# A helical minibinder on an Oscillospiraceae Hpt domain

The binder covered a largely helical face of an Hpt domain-containing protein from Oscillospiraceae, where exposed hydrophobic side chains lie within a charged rim. The structures and binding effects described here are model predictions, and experiments might show otherwise.

Target sequence: MTTEELYRQIGGDYADTLRRLGSSERIQRFLSLFLREDSCRALADALREGRAEDAFRVAHSLKGMCLNLGLRALGAAADTMTEALRGGRIPPAADALYAEVKRAYDQVEAGTALLDTPN

Starting 79-residue binder: DIEEEILRIYGFLKLFLLVVDDPELKEFAEELVEKIERIFSRESPKPPPPGKPEEFKEIIAKYEKKKEILLKIVDKFSQ

Predicted complex (target, then binder):
């Protein structure tokens, strides 16, 4: 599967991301680094432990990474979580908000794992 | 949108910091990340007040001066 096909499957902004990063190879490197950062697990840990300031920082950085990588669905989920955390408390809807982040993150992770295989 | 550009820079720097081994480039990226996190802290309004365009422009200018060097570091350590 190609990087463009991955972006098509997840609804990402491939054209903009390619323009900004310069090549599909660099996009793949950033995707690999993004998954290595494992922000989704860090967010889950912060939410479970009641660390609202850490959860906000993780969600906000996740939004930034998604904007850099053109990951629309995950970025939107991260933005919603970021705004819900802006009040300094774990929101009542934290589980539902995290589930959407996790769903979108898992799509990126699964698709990225296929980039080295033929269609 | 200047806020989106700042957030894109922020996302890039967070990923860059996973692979940088040059102490000066690491410090450069960390200083920008800290500044960006202060701007978008939970205590800041959303969107940021209109009166902050100079601070955003300064961050973008510093990033743009080093962008190509930072990208080459990412290119060098890809596996």
């Amino acid at each position: 599967m190609t990087t463009e096909e991955l972006y098509r499957q997840i609804g990402g902004d491939y054209a903009d991301t390619l323009r900004r990063l310069g090549s599909s190879e660099r996009i793949q490197r950033f995707l690999s680094l993004f998954l290595r950062e494992d922000s989704c697990r860090a967010l889950a840990d912060a939410l479970r432990e009641g660390r609202a300031e850490d959860a906000f920082r993780v969600a906000h950085s996740l939004k930034g990474m998604c904007l850099n990588l053109g990951l629309r669905a995950l970025g939107a989920a991260a933005d919603t979580m970021t705004e819900a955390l802006r009040g300094g408390r774990i929101p009542p809807a934290a589980d539902a908000l995290y589930a959407e982040v996790k769903r979108a993150y898992d799509q990126v992770e699964a698709g990225t794992a296929l980039l080295d295989t033929p269609n | 949108d200047i806020e989106e550009e700042i957030l894109r820079i922020y996302g890039f720097l967070k990923l860059f910091l996973l692979v940088v081994d040059d102490p000066e480039l690491k410090e450069f990226a960390e200083e920008l990340v800290e500044k960006i996190e202060r701007i978008f802290s939970r205590e800041s309004p959303k969107p940021p007040p209109p009166g902050k365009p100079e601070e955003f422009k300064e961050i973008i200018a510093k990033y743009e001066k080093k962008k190509e060097i930072l990208l080459k570091i990412v290119d060098k350590f890809s596996q």

The binder's first helix lay across the target's Phe30, Leu33, His60, Met65 and Leu67. Its second helix and the following loop reached the target's Glu53, Arg57 and Arg86, while its third helix ran past Arg26. Each trial made swaps in the reference, the best binder so far, which was initially the starting design.

## The first helix and its flanks

Trial 1 combined G11F and D75Q and was strongly disfavored by the calculation. No reliable pose emerged. Binder Gly11 had sat close to the target's Gly64, Met65 and Asn68, probably leaving little room for a ring, and binder Asp75 had formed a salt bridge with target Arg26. Either swap could have been responsible.

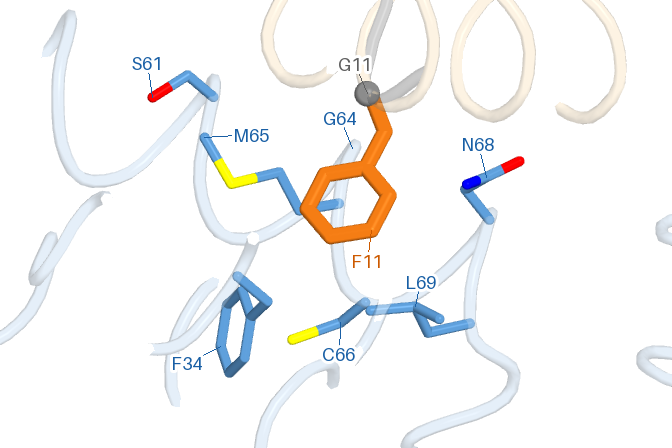
G11F laid onto the earlier pose near target Gly64, Met65 and Asn68, with the old side chain gray, the new one orange and target residues blue. Here and below, any dashes link polar atoms that lie close in one sampled model; the description keeps to bonds found in a majority of the models.

In trial 2, R8E with E37L was predicted to impair binding. Binder Glu8 replaced a like-charge encounter with target Arg20 by a salt bridge, but binder Leu37 gave up the bridge to target Arg57. An attractive new charge pair was not enough to carry the variant.

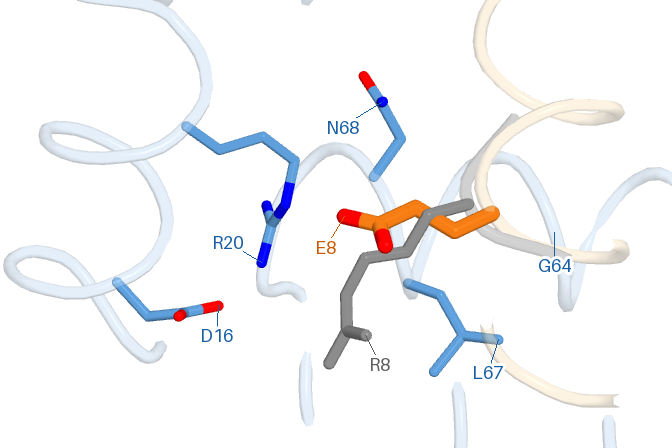
R8E beside target Arg20, Leu67 and Asn68.

Trial 3, E4S with E37Q, left predicted binding about the same. Binder position 4 still only grazed target Leu67, and Gln37 kept just a marginal contact with target Arg57. That salt bridge therefore looked dispensable, and its loss alone was a weak explanation for trial 2.

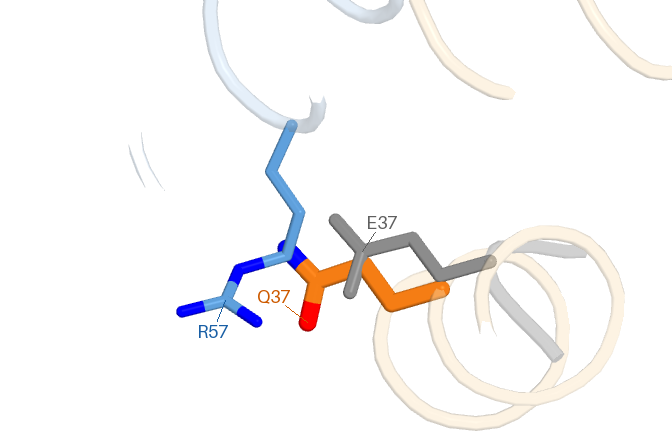
E37Q beside target Arg57.

The trial 4 variant, carrying L7A, F12Q and K14S, was predicted to bind worse. Binder Leu7 had rested against the target's His60, Lys63 and Leu67, Phe12 against Phe30, and Lys14 against Ser61. All three replacements made only glancing contacts. Binder Phe16 picked up target Phe30, apparently without making up for the lost packing.

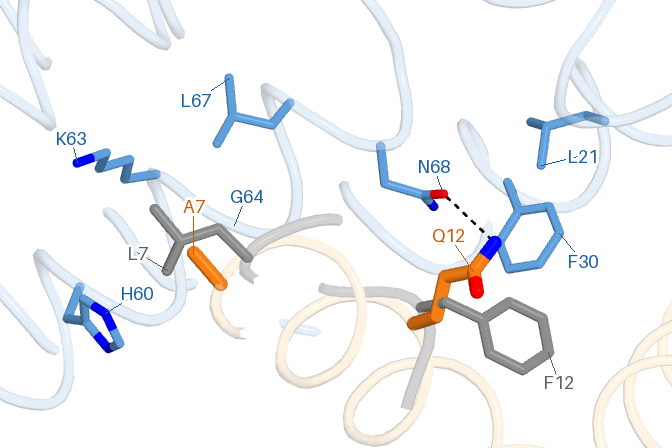
L7A and F12Q among target Phe30, His60, Lys63 and Leu67.

Trial 5 brought together G11Y, L18D and R42W, which were predicted to diminish binding. Binder Tyr11 hydrogen-bonded to target His60, but the pose shifted, as might be expected from bulk at a close approach. Binder Asp18 traded packing on target Leu33 for a like charge near target Glu37, and binder Trp42 lost the salt bridge to target Glu53.

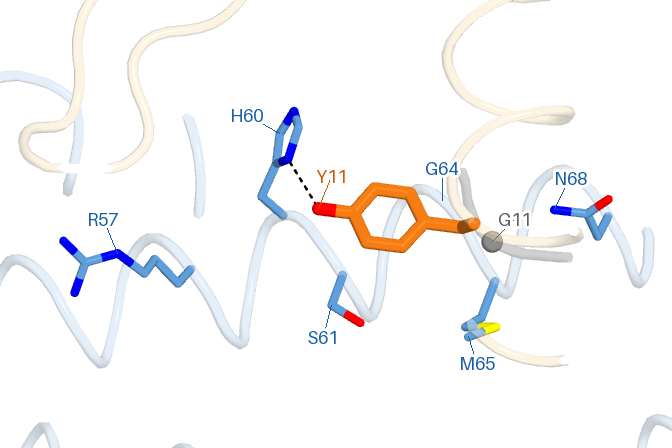
G11Y against target His60, Ser61 and Gly64.

## Around the target's His60 and Arg26

In trial 6, the calculation disfavored V19A, E37D and F40N together. Binder Ala19 still reached target Leu33, whereas Asp37 withdrew from target Arg57 and Asn40 scarcely met target His60. Given trial 3, losing the phenyl ring against that histidine seemed the likelier cost.

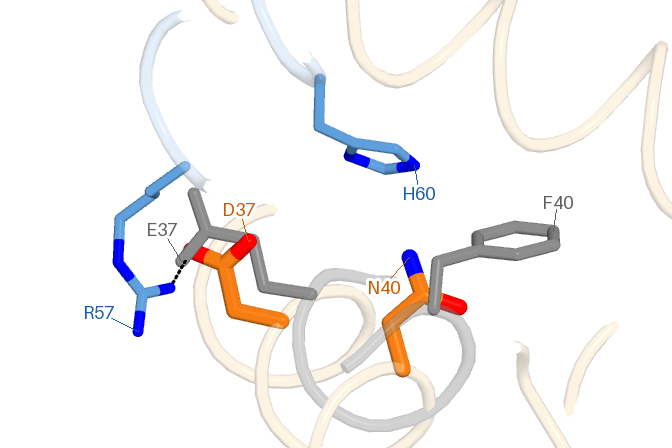
F40N and E37D near target His60 and Arg57.

Trial 7's K46Y and D75Y made the binder less likely to bind, by the model. Binder Lys46 had bridged to the target's Asp79 and Glu83, and Asp75 to Arg26. Binder Tyr75 found target Leu21 and the backbone of Arg20, but these neutral contacts apparently did not repay the lost charge pairs and loosened packing on target Phe30 and Leu33.

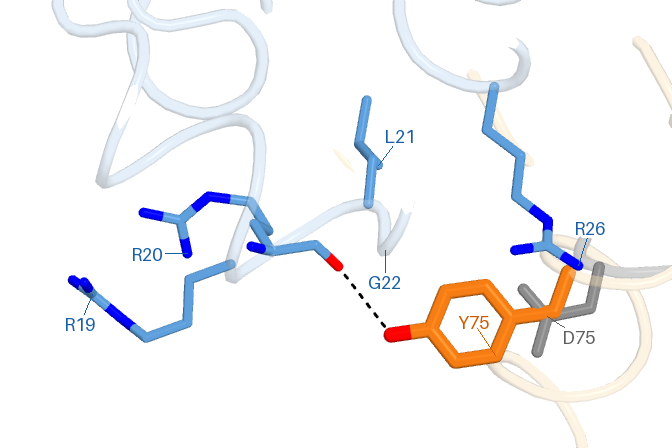
D75Y near target Arg20, Leu21 and Arg26, with the old binder laid onto the new pose.

With Y10F, L15K and F40N, trial 8 was predicted to bind far worse. The model could not place the binder with confidence. Binder Leu15 had nestled among the target's Phe30, Leu33, Phe34 and Met65, where a charged lysine would be costly to bury. The other swaps altered both binder rings beside target His60, so the cause was not isolated.

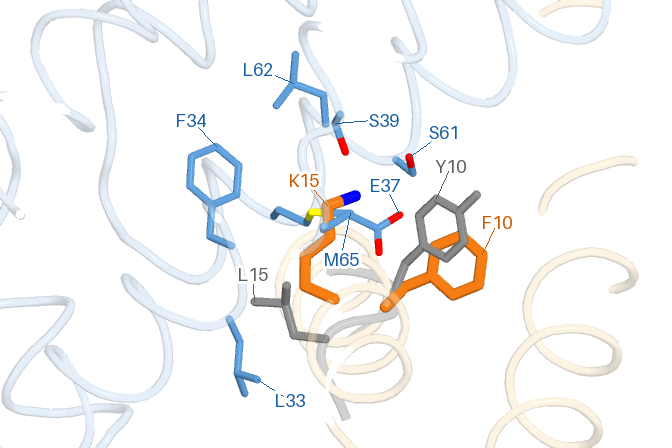
L15K and Y10F laid onto the earlier pose near target Leu33, Phe34, Ser61 and Met65.

Trial 9 introduced Y10Q, F40W and D75T and was predicted to impair binding severely. Binder Trp40 retained target His60, but Gln10 hardly touched it and no longer covered target Ser61. Binder Thr75 met target Arg26 without a salt bridge, and binder Leu71 lost both target Arg26 and Phe30. Two separate patches thus appeared to loosen at once.

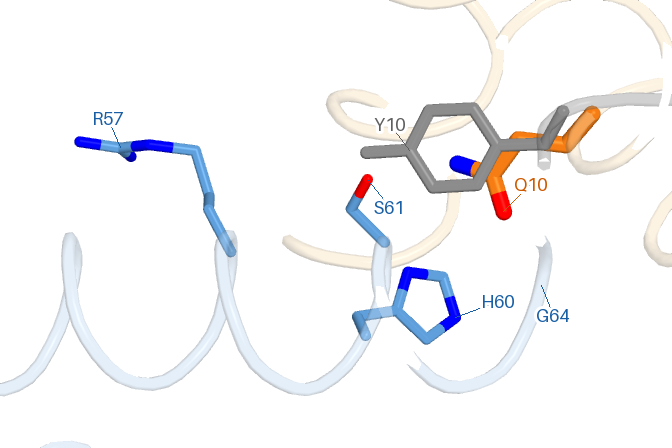
Y10Q near target His60 and Ser61.

## The loops and the third helix

Trial 10 paired R42F with S78Y, and predicted binding was essentially unchanged. Binder Phe42 lost the bridge to target Glu53 but still lay against target Phe56 and made a backbone hydrogen bond with Gly87. Binder Tyr78 exchanged a hydrogen bond to target Arg29 for packing. Both sites seemed to accept a ring, although opposing effects could have cancelled.

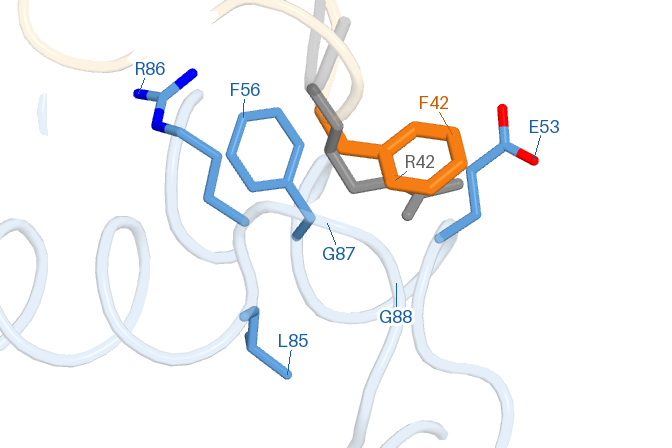
R42F beside target Glu53, Phe56, Gly87 and Gly88.

L7F, K67E and V74A, in trial 11, were heavily disfavored by the calculation. Binder Phe7 and Ala74 kept their predecessors' partners, while Glu67 lost only a faint contact with target Arg20 and binder Glu37 left target Arg57. The contacts did not explain so large a drop.

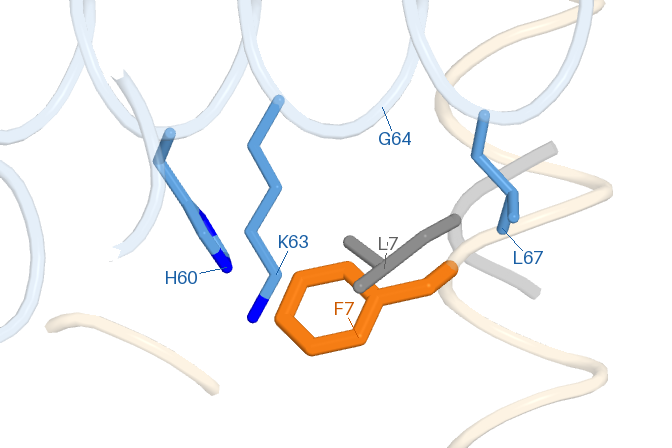
L7F against target His60, Lys63 and Leu67.

In trial 12, S41T and D75R were predicted to diminish binding. Binder Thr41 touched target Glu53 but lacked the serine's backbone hydrogen bond to target Arg86. Binder Arg75 put a positive side chain against target Arg26 in place of a salt bridge, and binder Leu71 again lost its packing. This fitted a preference for an acid at position 75.

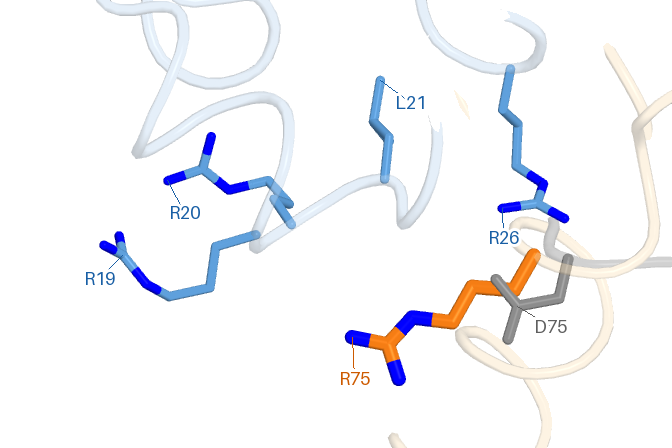
D75R near target Arg20 and Arg26, with the old binder laid onto the new pose.

## Along the target's Gly64 and Leu67

Trial 13, G11D with E37K, was much less likely to bind, by the model. Binder Asp11 pressed on target Gly64, the pose moved, and binder Leu7 lost target Lys63 and Leu67. Binder Lys37 had no lasting partner. Three different side chains at position 11 had now accompanied a shifted or uncertain pose, suggesting that the helix needed glycine to sit close.

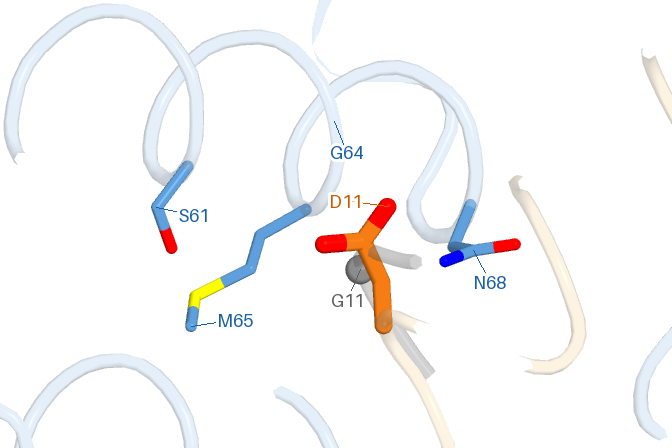
G11D near target Gly64, Met65 and Asn68.

For trial 14, E4I, L7A and V74A were predicted to diminish binding sharply. Binder Ile4 made no persistent contact, and Ala7 only brushed target Gly64 and Leu67, echoing trial 4. Binder Ala74 still reached target Phe30, but V74A had now appeared in two large losses and may have contributed.

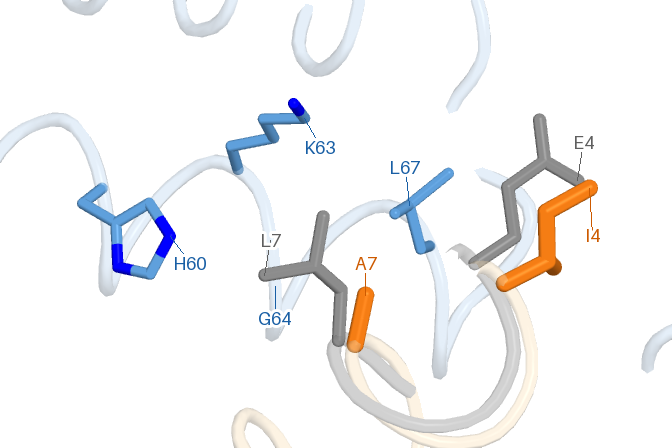
L7A and E4I near target His60, Gly64 and Leu67.

Trial 15 combined E4R, P53A and S78K and was predicted to boost binding, so all three swaps entered the reference. Binder Arg4 only skimmed target Leu67, Ala53 stayed off the target, and Lys78 lost the hydrogen bond to target Arg29. Elsewhere, binder Arg42 gained backbone hydrogen bonding with target Arg86. The benefit may have been indirect, since the swapped residues' own contacts did not explain it.

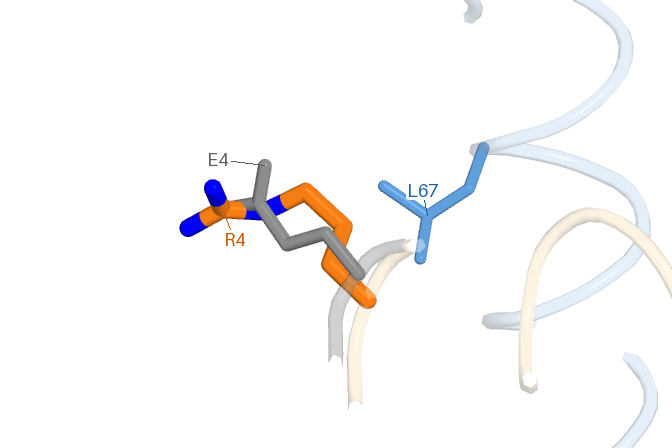
E4R near target Leu67.

## The patch around the target's Phe30

Against this new reference, trial 16's I2L, F12D and K78A were predicted to bind worse. Binder Leu2 remained outside the interface, and Ala78 settled against target Arg29. Binder Asp12 still touched target Phe30, but a carboxylate is a poor partner for a phenyl ring, making it the likeliest liability.

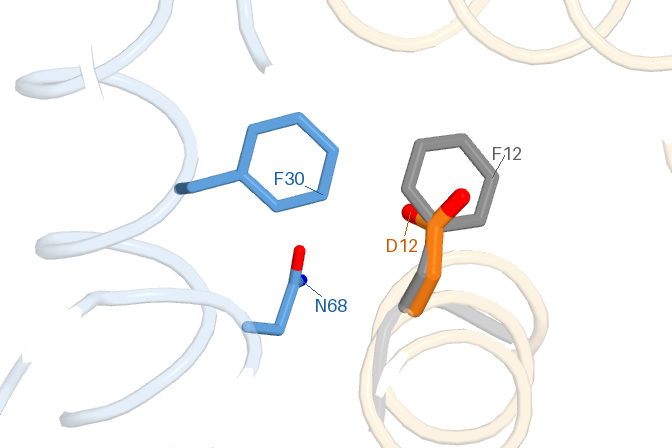
F12D beside target Phe30 and Asn68.

The calculation strongly disfavored trial 17, which carried L15I, K67P and D75Q. Binder Ile15 kept target Phe30 and Met65 and gained Leu69, but lost Leu33 and Phe34. Binder Gln75 gave up target Arg26 and Arg29, while Pro67, which made no stable contact, may have distorted the third helix.

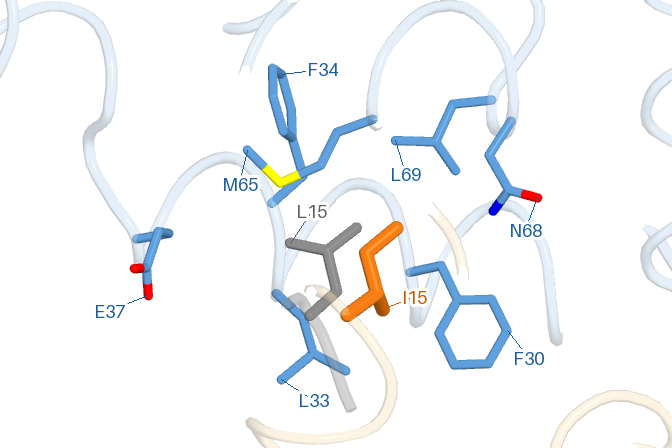
L15I among target Phe30, Leu33, Phe34, Met65 and Leu69.

In trial 18, R8T with L15P was predicted to improve binding, and both swaps were kept. Binder Thr8 preserved the packing on target Arg20, Leu67 and Asn68 without the like-charge repulsion. Binder Pro15 lost target Phe34 but retained Phe30, Leu33 and Met65. Proline usually strains a helix, yet the binder's Leu7, Phe12 and Leu18 gained target Gly64, Leu21 and Arg36 respectively, suggesting a snugger fit. Neither swap was tested alone.

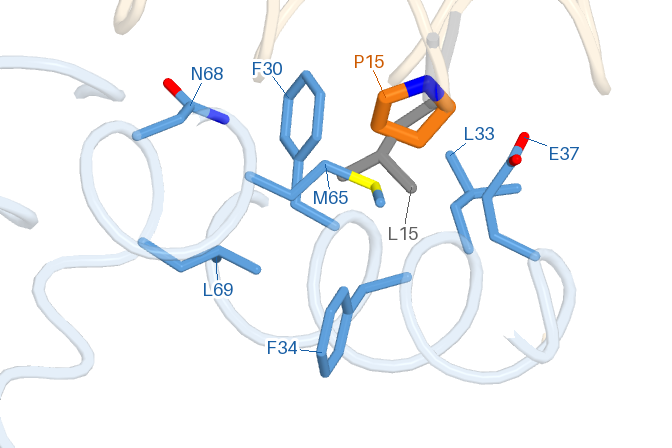
L15P among target Phe30, Leu33, Phe34 and Met65.

## What the target wants

The best design overall came from trial 18 and carried E4R, R8T, L15P, P53A and S78K. It was predicted to bind far better than the start, with a confidently modelled interface.

Final binder sequence: DIEREILTIYGFLKPFLLVVDDPELKEFAEELVEKIERIFSRESPKPPPPGKAEEFKEIIAKYEKKKEILLKIVDKFKQ

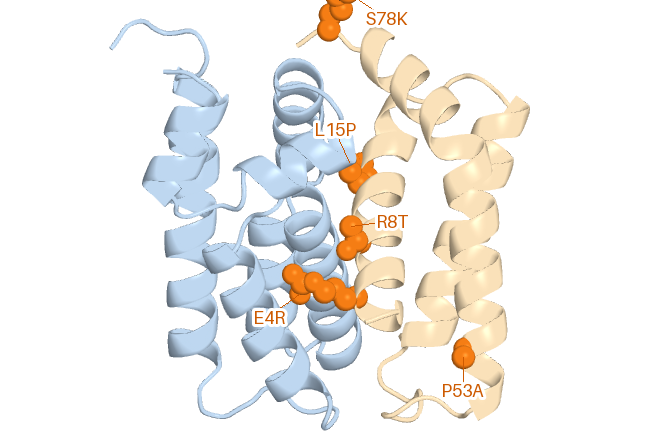
The final complex, with the target pale blue, the binder pale orange and side chains that differ from the start as orange spheres.

Because swaps always came in groups, individual preferences remain inferences. The predictions favor a first helix lying close to the target, with binder Gly11 at the tightest point, Leu7 against target Leu67, and neutral Thr8 beside target Arg20. The target's Phe30, Leu33 and Met65 call for nonpolar partners, supplied by binder Phe12, Pro15, Leu18 and Val74. Rings at binder positions 10 and 40 suit the area around target His60 and Ser61.

At the rim, the predictions favor binder Asp75 opposite target Arg26 and Lys46 opposite target Glu83. Binder Arg42 bridged to target Glu53, though phenylalanine seemed tolerable there, and positions 4, 37 and 78 appeared more forgiving. The changes to avoid, by the model, are adding a side chain at binder position 11, trimming Leu7, placing charges against the hydrophobic patch, and removing the acid at position 75.